Researcher: The target is an acyl carrier protein from Lysinibacillus, with this sequence: MDNNIYEKILNILQEIRPDINFTSSEGLISNEILDSFDVITIISLIMEEFLIKIDVDDITPEYFDSVTNIVTLVQKNINHG

The starting minibinder is: SRYELILYVLFKLFGFSSPDEAAEQIEKILEDEGFYDVAERLSGLDSPEEIKRYLEEVLEERGDELDPNLRRKLEIMVEYLEAEQ

The two are predicted to dock like this:
Amino acid sequence: MDNNIYEKILNILQEIRPDINFTSSEGLISNEILDSFDVITIISLIMEEFLIKIDVDDITPEYFDSVTNIVTLVQKNINHG
Amino acid sequence: SRYELILYVLFKLFGFSSPDEAAEQIEKILEDEGFYDVAERLSGLDSPEEIKRYLEEVLEERGDELDPNLRRKLEIMVEYLEAEQ
Repeated sequence: MDNNIYEKILNILQEIRPDINFTSSEGLISNEILDSFDVITIISLIMEEFLIKIDVDDITPEYFDSVTNIVTLVQKNINHG
Repeated sequence: SRYELILYVLFKLFGFSSPDEAAEQIEKILEDEGFYDVAERLSGLDSPEEIKRYLEEVLEERGDELDPNLRRKLEIMVEYLEAEQ
């Protein structure tokens, strides 16, 4: 389960920013690697891919600062929705 | 809603203060992708309506030159500006 979620999220990220090696990147938000439009797109694609809704209150710098944290957010929302 | 998501990310998560700051980020993205002429024209526009209209023109007339992710970012900006009306 988690490996499938991880791979799907990685594919989404690599599709929108093929210039970034997400397997070795940290600080996606805190180091300004992703821009605001990147984040909007990522959230939209995640909701479509996993058929979930993400509450704006859960959209935090901490959740989007690493691939691992994005996976955690997605897993939380799959279980609730 | 999609508009609610756009607003939250721009103003709450990224801390923008105005549509001008969002437009400035679009300008930088366009420059990074090599669309210097578009970025220069965009920088000279002062109103949300002028900016929206110009970006719609770029999407319609030069859409085939835009990679899918750049096209998507311009569409998000247009969506944002449309709701600002």

All structures and binding outcomes here are computed, not measured.

In the first round, is predicted binding tighter or looser after L10F/F14L?

Modeller: Much looser. In the starting design, our parent, the binder's L10 rests against the target's F37 and I40, while its F14 covers the target's D35, S36 and V39. With large and small side chains traded in the first helix, no reliable binding position emerges. Either edit, or the pairing, could be responsible.

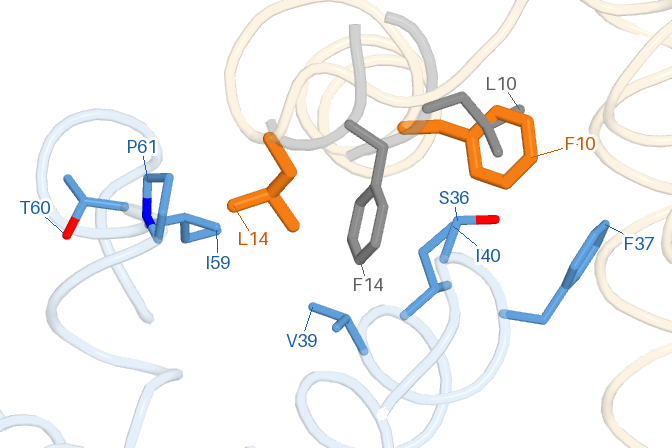
L10F/F14L near the target's S36, F37, V39 and I40, with old side chains gray, new ones orange and target residues blue. Each close-up shows one of several predicted models, with close polar atoms joined by dashes; a bond that most other predictions lack is treated as absent in the text.

Researcher: Tell me what F14H/I26Y does to predicted affinity.

Modeller: Lowers it sharply, and the binder's placement becomes uncertain. Histidine puts a smaller, more polar ring where F14 meets the target's D35, S36 and V39. Tyrosine adds bulk in the second helix, where I26 touches the target's F37. Lost nonpolar contact and crowding are both plausible, but this pair cannot separate them.

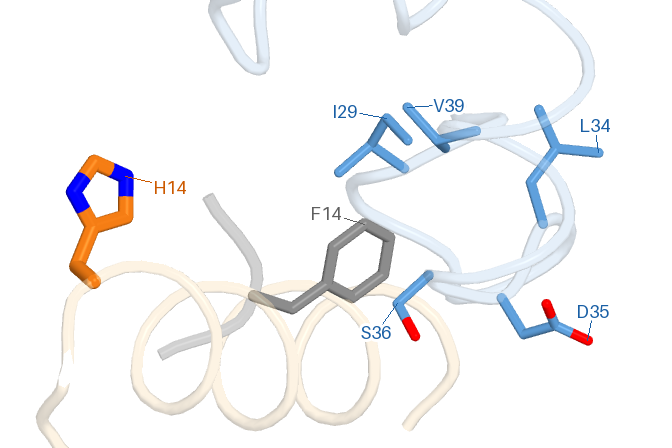
F14H laid onto the parent's pose, near the target's L34, D35, S36 and V39.

Researcher: For modelled binding, is K73N an upgrade or a downgrade?

Modeller: A large downgrade, with no dependable arrangement of the complex. K73, in the binder's fifth helix, forms salt bridges with the target's D35 and D38 and lies against its F37. Asparagine is shorter and neutral. I infer that those attractions outweigh the lysine's closeness to the target's positively charged R17.

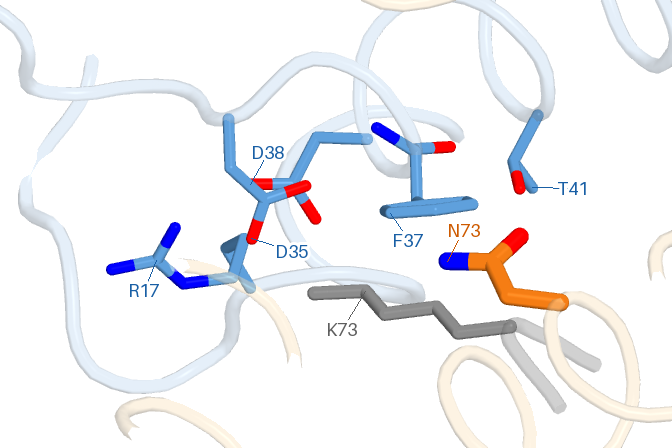
K73N laid onto the parent's pose, near the target's R17, D35, F37 and D38.

Researcher: Should we expect tighter or looser binding after I6L/R72E?

Modeller: Far looser. Leucine keeps position 6 against the target's I40, but E72 only grazes the target's T41, which R72 leans on. The binder also loses the hydrogen bonds from R2 to the target's S44 and from Y8 to its I59 backbone, along with L10's contact with I40. An added negative charge may suit this acidic target poorly, though I6L could contribute too.

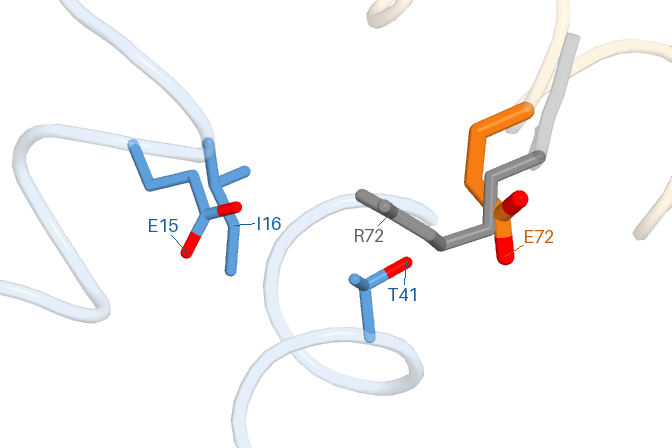
R72E beside the target's E15, I16 and T41.

Researcher: What does R2H/V9A do to computed affinity?

Modeller: Lowers it greatly. In the binder's opening loop, H2 touches the target's M47 in place of R2's hydrogen bond to S44. V9 sits against the target's S36, V39 and I40, whereas alanine merely brushes I43 and I59. The binder's Y8 also loses its hydrogen bonds to the target backbone. Alanine may leave a hollow, but its effect is not isolated.

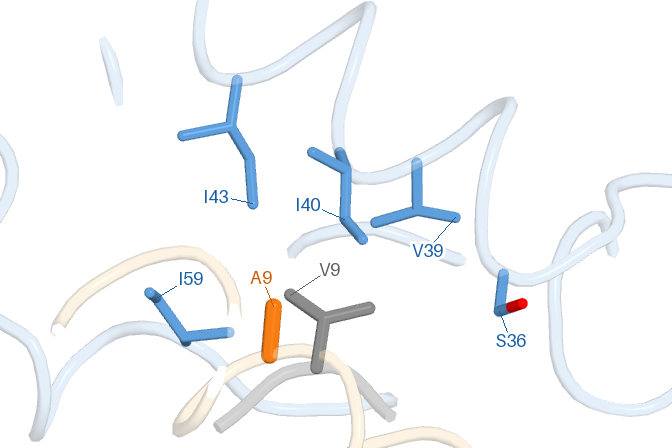
V9A among the target's S36, V39, I40, I43 and I59.

Researcher: Is K73L predicted to be an upgrade or a downgrade?

Modeller: A steep downgrade, and the binder finds no convincing seat. Leucine could in principle replace the lysine's nonpolar contact with the target's F37, but it cannot form salt bridges with D35 and D38. Hydrophobicity alone seems insufficient here.

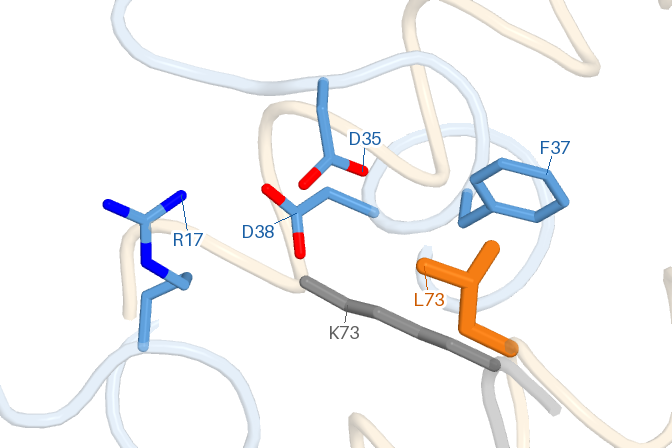
K73L laid onto the parent's pose, near the target's R17, D35, F37 and D38.

Researcher: Tighter or looser in the prediction after L13N?

Modeller: Looser by a wide margin, with no trustworthy bound position. L13, in the binder's first helix, lies against the target's T60 and P61. Asparagine is similar in size but polar, and burying an amide without hydrogen-bond partners is costly. The site probably needs a nonpolar side chain.

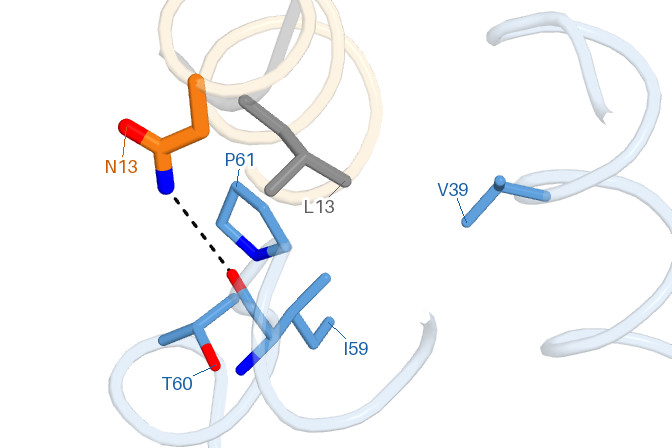
L13N near the target's V39, I59, T60 and P61.

Researcher: Tell me what L10H/F16N does to modelled affinity.

Modeller: Lowers it. H10 gains a hydrogen bond to the target's S36 and still touches F37, but gives up leucine's contact with I40. In the binder's loop, N16 hardly reaches the S36 that F16 covers. The binder's F14 picks up the target's L34, yet the gains apparently fail to repay the nonpolar surface these edits remove.

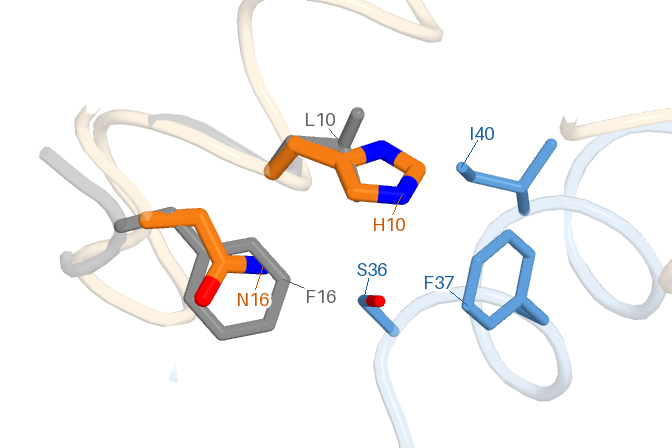
L10H/F16N near the target's S36, F37 and I40.

Researcher: For predicted binding, is V9I an upgrade or a downgrade?

Modeller: Neither; a sideways move. Isoleucine keeps valine's contacts with the target's S36, V39 and I40 and extends to I43. There seems to be room for the extra carbon but no clear benefit, so the parent keeps valine.

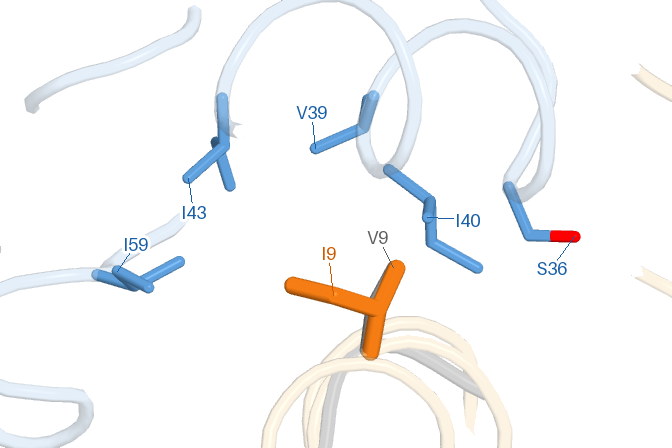
V9I among the target's S36, V39, I40, I43 and I59.

Researcher: Is computed binding tighter or looser after I26E?

Modeller: Much looser, and the way the proteins meet is left unresolved. The binder's I26 offers a hydrocarbon surface to the target's F37. Glutamate brings a negative charge to that ring, which lies between the acidic D35 and D38 in sequence, so both burial and repulsion may work against it.

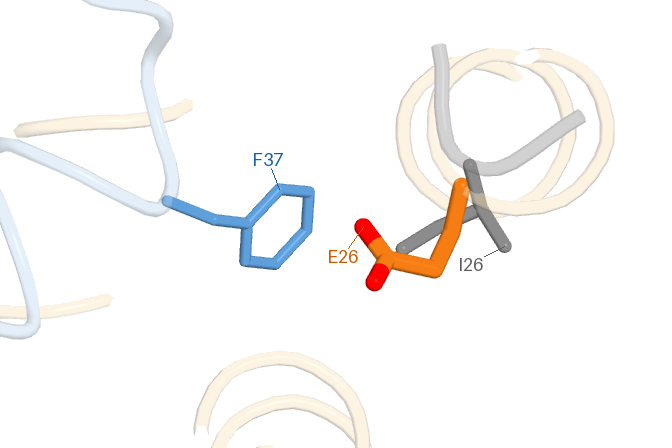
I26E beside the target's F37.

Researcher: What does Y8H do to expected affinity?

Modeller: Raises it. Like tyrosine, histidine at this first-helix position hydrogen-bonds to the backbone of the target's V56 and I59 and nestles against both residues. The binder's F14 also gains contact with the target's I29. The smaller ring may let the helix settle better, though the unchanged contacts at position 8 do not explain the gain. This becomes the parent.

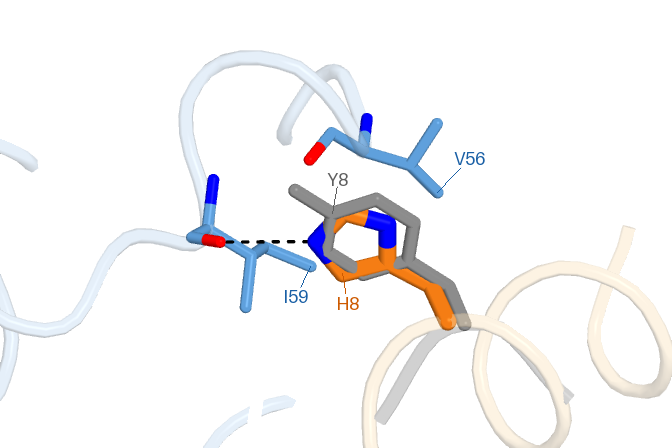
Y8H beside the target's V56 and I59.

Researcher: Is L13I/I29V a predicted upgrade or downgrade?

Modeller: A downgrade. I13 keeps the target's T60 and P61 and adds I59, while the binder's E4 now touches the target's V56. The binder's I29, in its second helix, only skims the target's D35 and F37, and valine skims D35 alone. The contacts give no clear explanation. Isoleucine's branching near the backbone may fit less well at 13, or shortening 29 may matter.

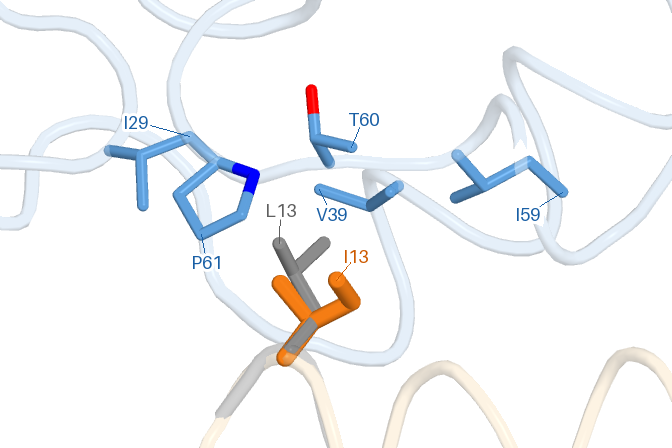
L13I near the target's I29, V39, I59, T60 and P61.

Researcher: Tighter or looser modelled binding after Q25E/E84M?

Modeller: Neither, really. In the second helix, E25 preserves glutamine's hydrogen bonds to the side chain and backbone of the target's S36, as well as its contact with F37, but brings a like charge near D35. Position 84 has no lasting contact with the target as either residue, and the binder's E4 again touches the target's V56. Keeping the hydrogen bonds may be why the charge is tolerated. Neither edit is carried forward.

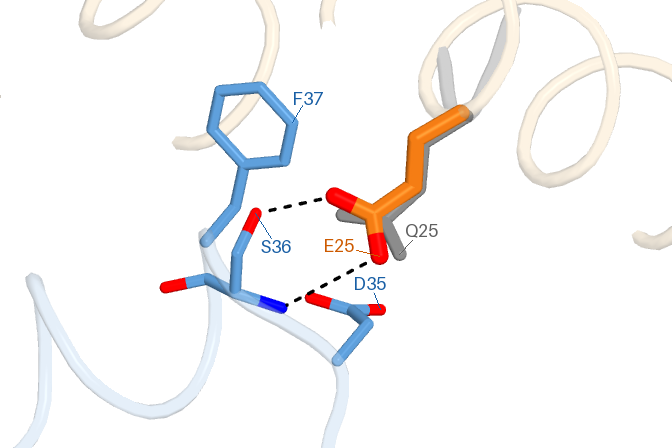
Q25E beside the target's D35, S36 and F37.

Researcher: Tell me what L10F/L13M does to predicted affinity.

Modeller: Raises it, and both edits join the parent. L10 in the Y8H design touches only the target's I40, while phenylalanine spans S36, F37 and I40. The flexible M13 keeps the target's T60 and P61 and reaches its I29, V39 and F64. The binder's F14 lets go of the target's I29, and the binder's own I29 settles against the target's F37.

Fuller nonpolar packing is the likely reason, though neither edit can take sole credit. L10F also appears in the first round, so that loss may reflect F14L or the different surrounding residues.

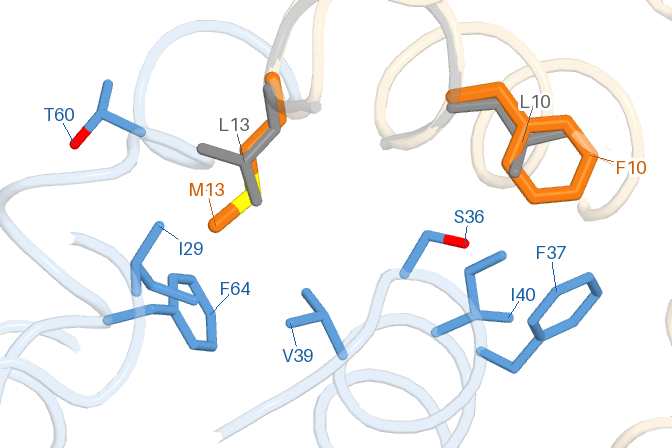
L10F/L13M among the target's I29, S36, F37, V39, I40, T60 and F64.

Researcher: For computed binding, is E4K/I26L an upgrade or a downgrade?

Modeller: An upgrade, giving a new parent. Position 4 has no persistent contact with the target before or after, and L26 meets the target's F37 as isoleucine does. Elsewhere, the binder's I29 gains contact with the target's D35, and its R72 forms a salt bridge with the target's E15. Lysine may help through long-range attraction to an acidic target, or leucine may subtly adjust the fit; the pair leaves that open.

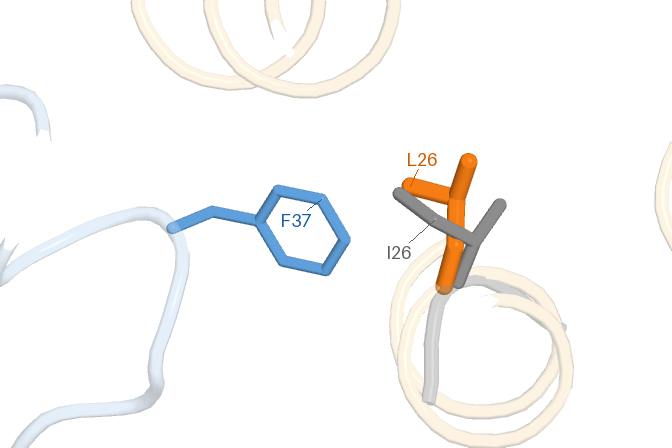
I26L beside the target's F37.

Researcher: Is binding expected to be tighter or looser after K73S?

Modeller: Far looser, with no credible placement on the target. Serine has neither the charge to pair with the target's D35 and D38 nor the long chain that lysine lays along F37. Even this improved parent appears to depend on the lysine.

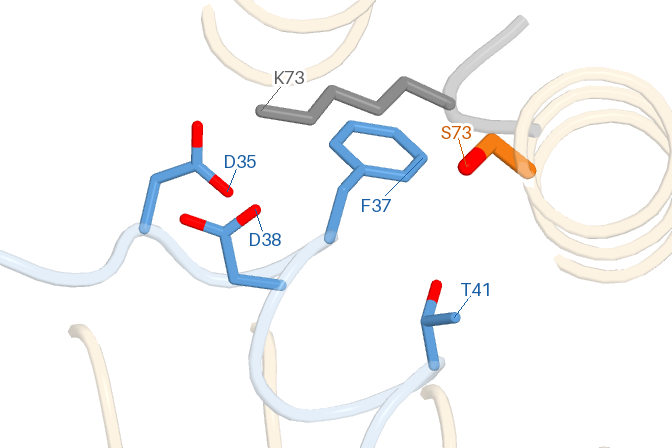
K73S near the target's D35, F37, D38 and T41.

Researcher: What does L26V/K73E do to modelled affinity?

Modeller: Lowers it heavily, and no well-defined complex emerges. Valine shortens the side chain facing the target's F37, while glutamate puts a negative charge where lysine pairs with the target's D35 and D38. The earlier edits at 73 suggest that losing lysine could be enough, so this says little about L26V alone.

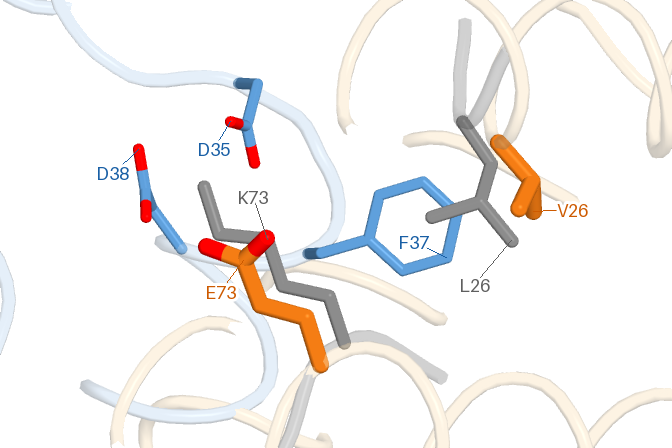
L26V/K73E laid onto the parent's pose, near the target's D35, F37 and D38.

Researcher: Which design comes out best overall?

Modeller: The one carrying E4K/Y8H/L10F/L13M/I26L. It is predicted to bind far better than the start, with a confidently modelled interface. Its sequence is: SRYKLILHVFFKMFGFSSPDEAAEQLEKILEDEGFYDVAERLSGLDSPEEIKRYLEEVLEERGDELDPNLRRKLEIMVEYLEAEQ

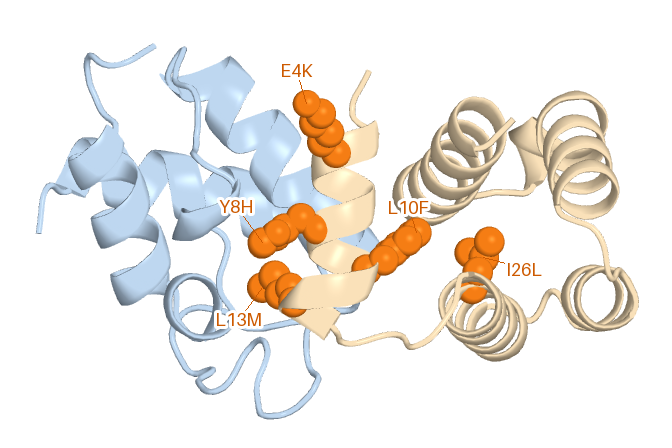
The final complex, with the target pale blue, the binder pale orange and the side chains that differ from the start as orange spheres.

Researcher: What does this target want from a binder?

Modeller: The predictions favor nonpolar cover over the target's S36, F37, V39 and I40. The binder's first helix supplies I6, valine or isoleucine at 9, F10 and F14, with F16 in the following loop. Its L26, I29, I76 and M77 gather around the target's F37. Position 13 appears to need a hydrophobic side chain, and methionine, introduced together with F10, reaches from the target's T60 and P61 to its I29 and F64.

Polar contacts complete the fit. Histidine is favored over tyrosine at binder position 8, facing the backbone of the target's V56 and I59. Position 25 hydrogen-bonds to the target's S36 as glutamine or glutamate, R2 reaches its S44, and R72 pairs with its E15. The clearest preference is for lysine at 73, bridging the target's D35 and D38, since every replacement tried is predicted to weaken binding severely.

The predictions argue against replacing that lysine, or putting asparagine at 13 or glutamate at 26. On the weaker evidence of paired edits, they also discourage shrinking 9, replacing the phenylalanines at 14 and 16, and making 72 acidic.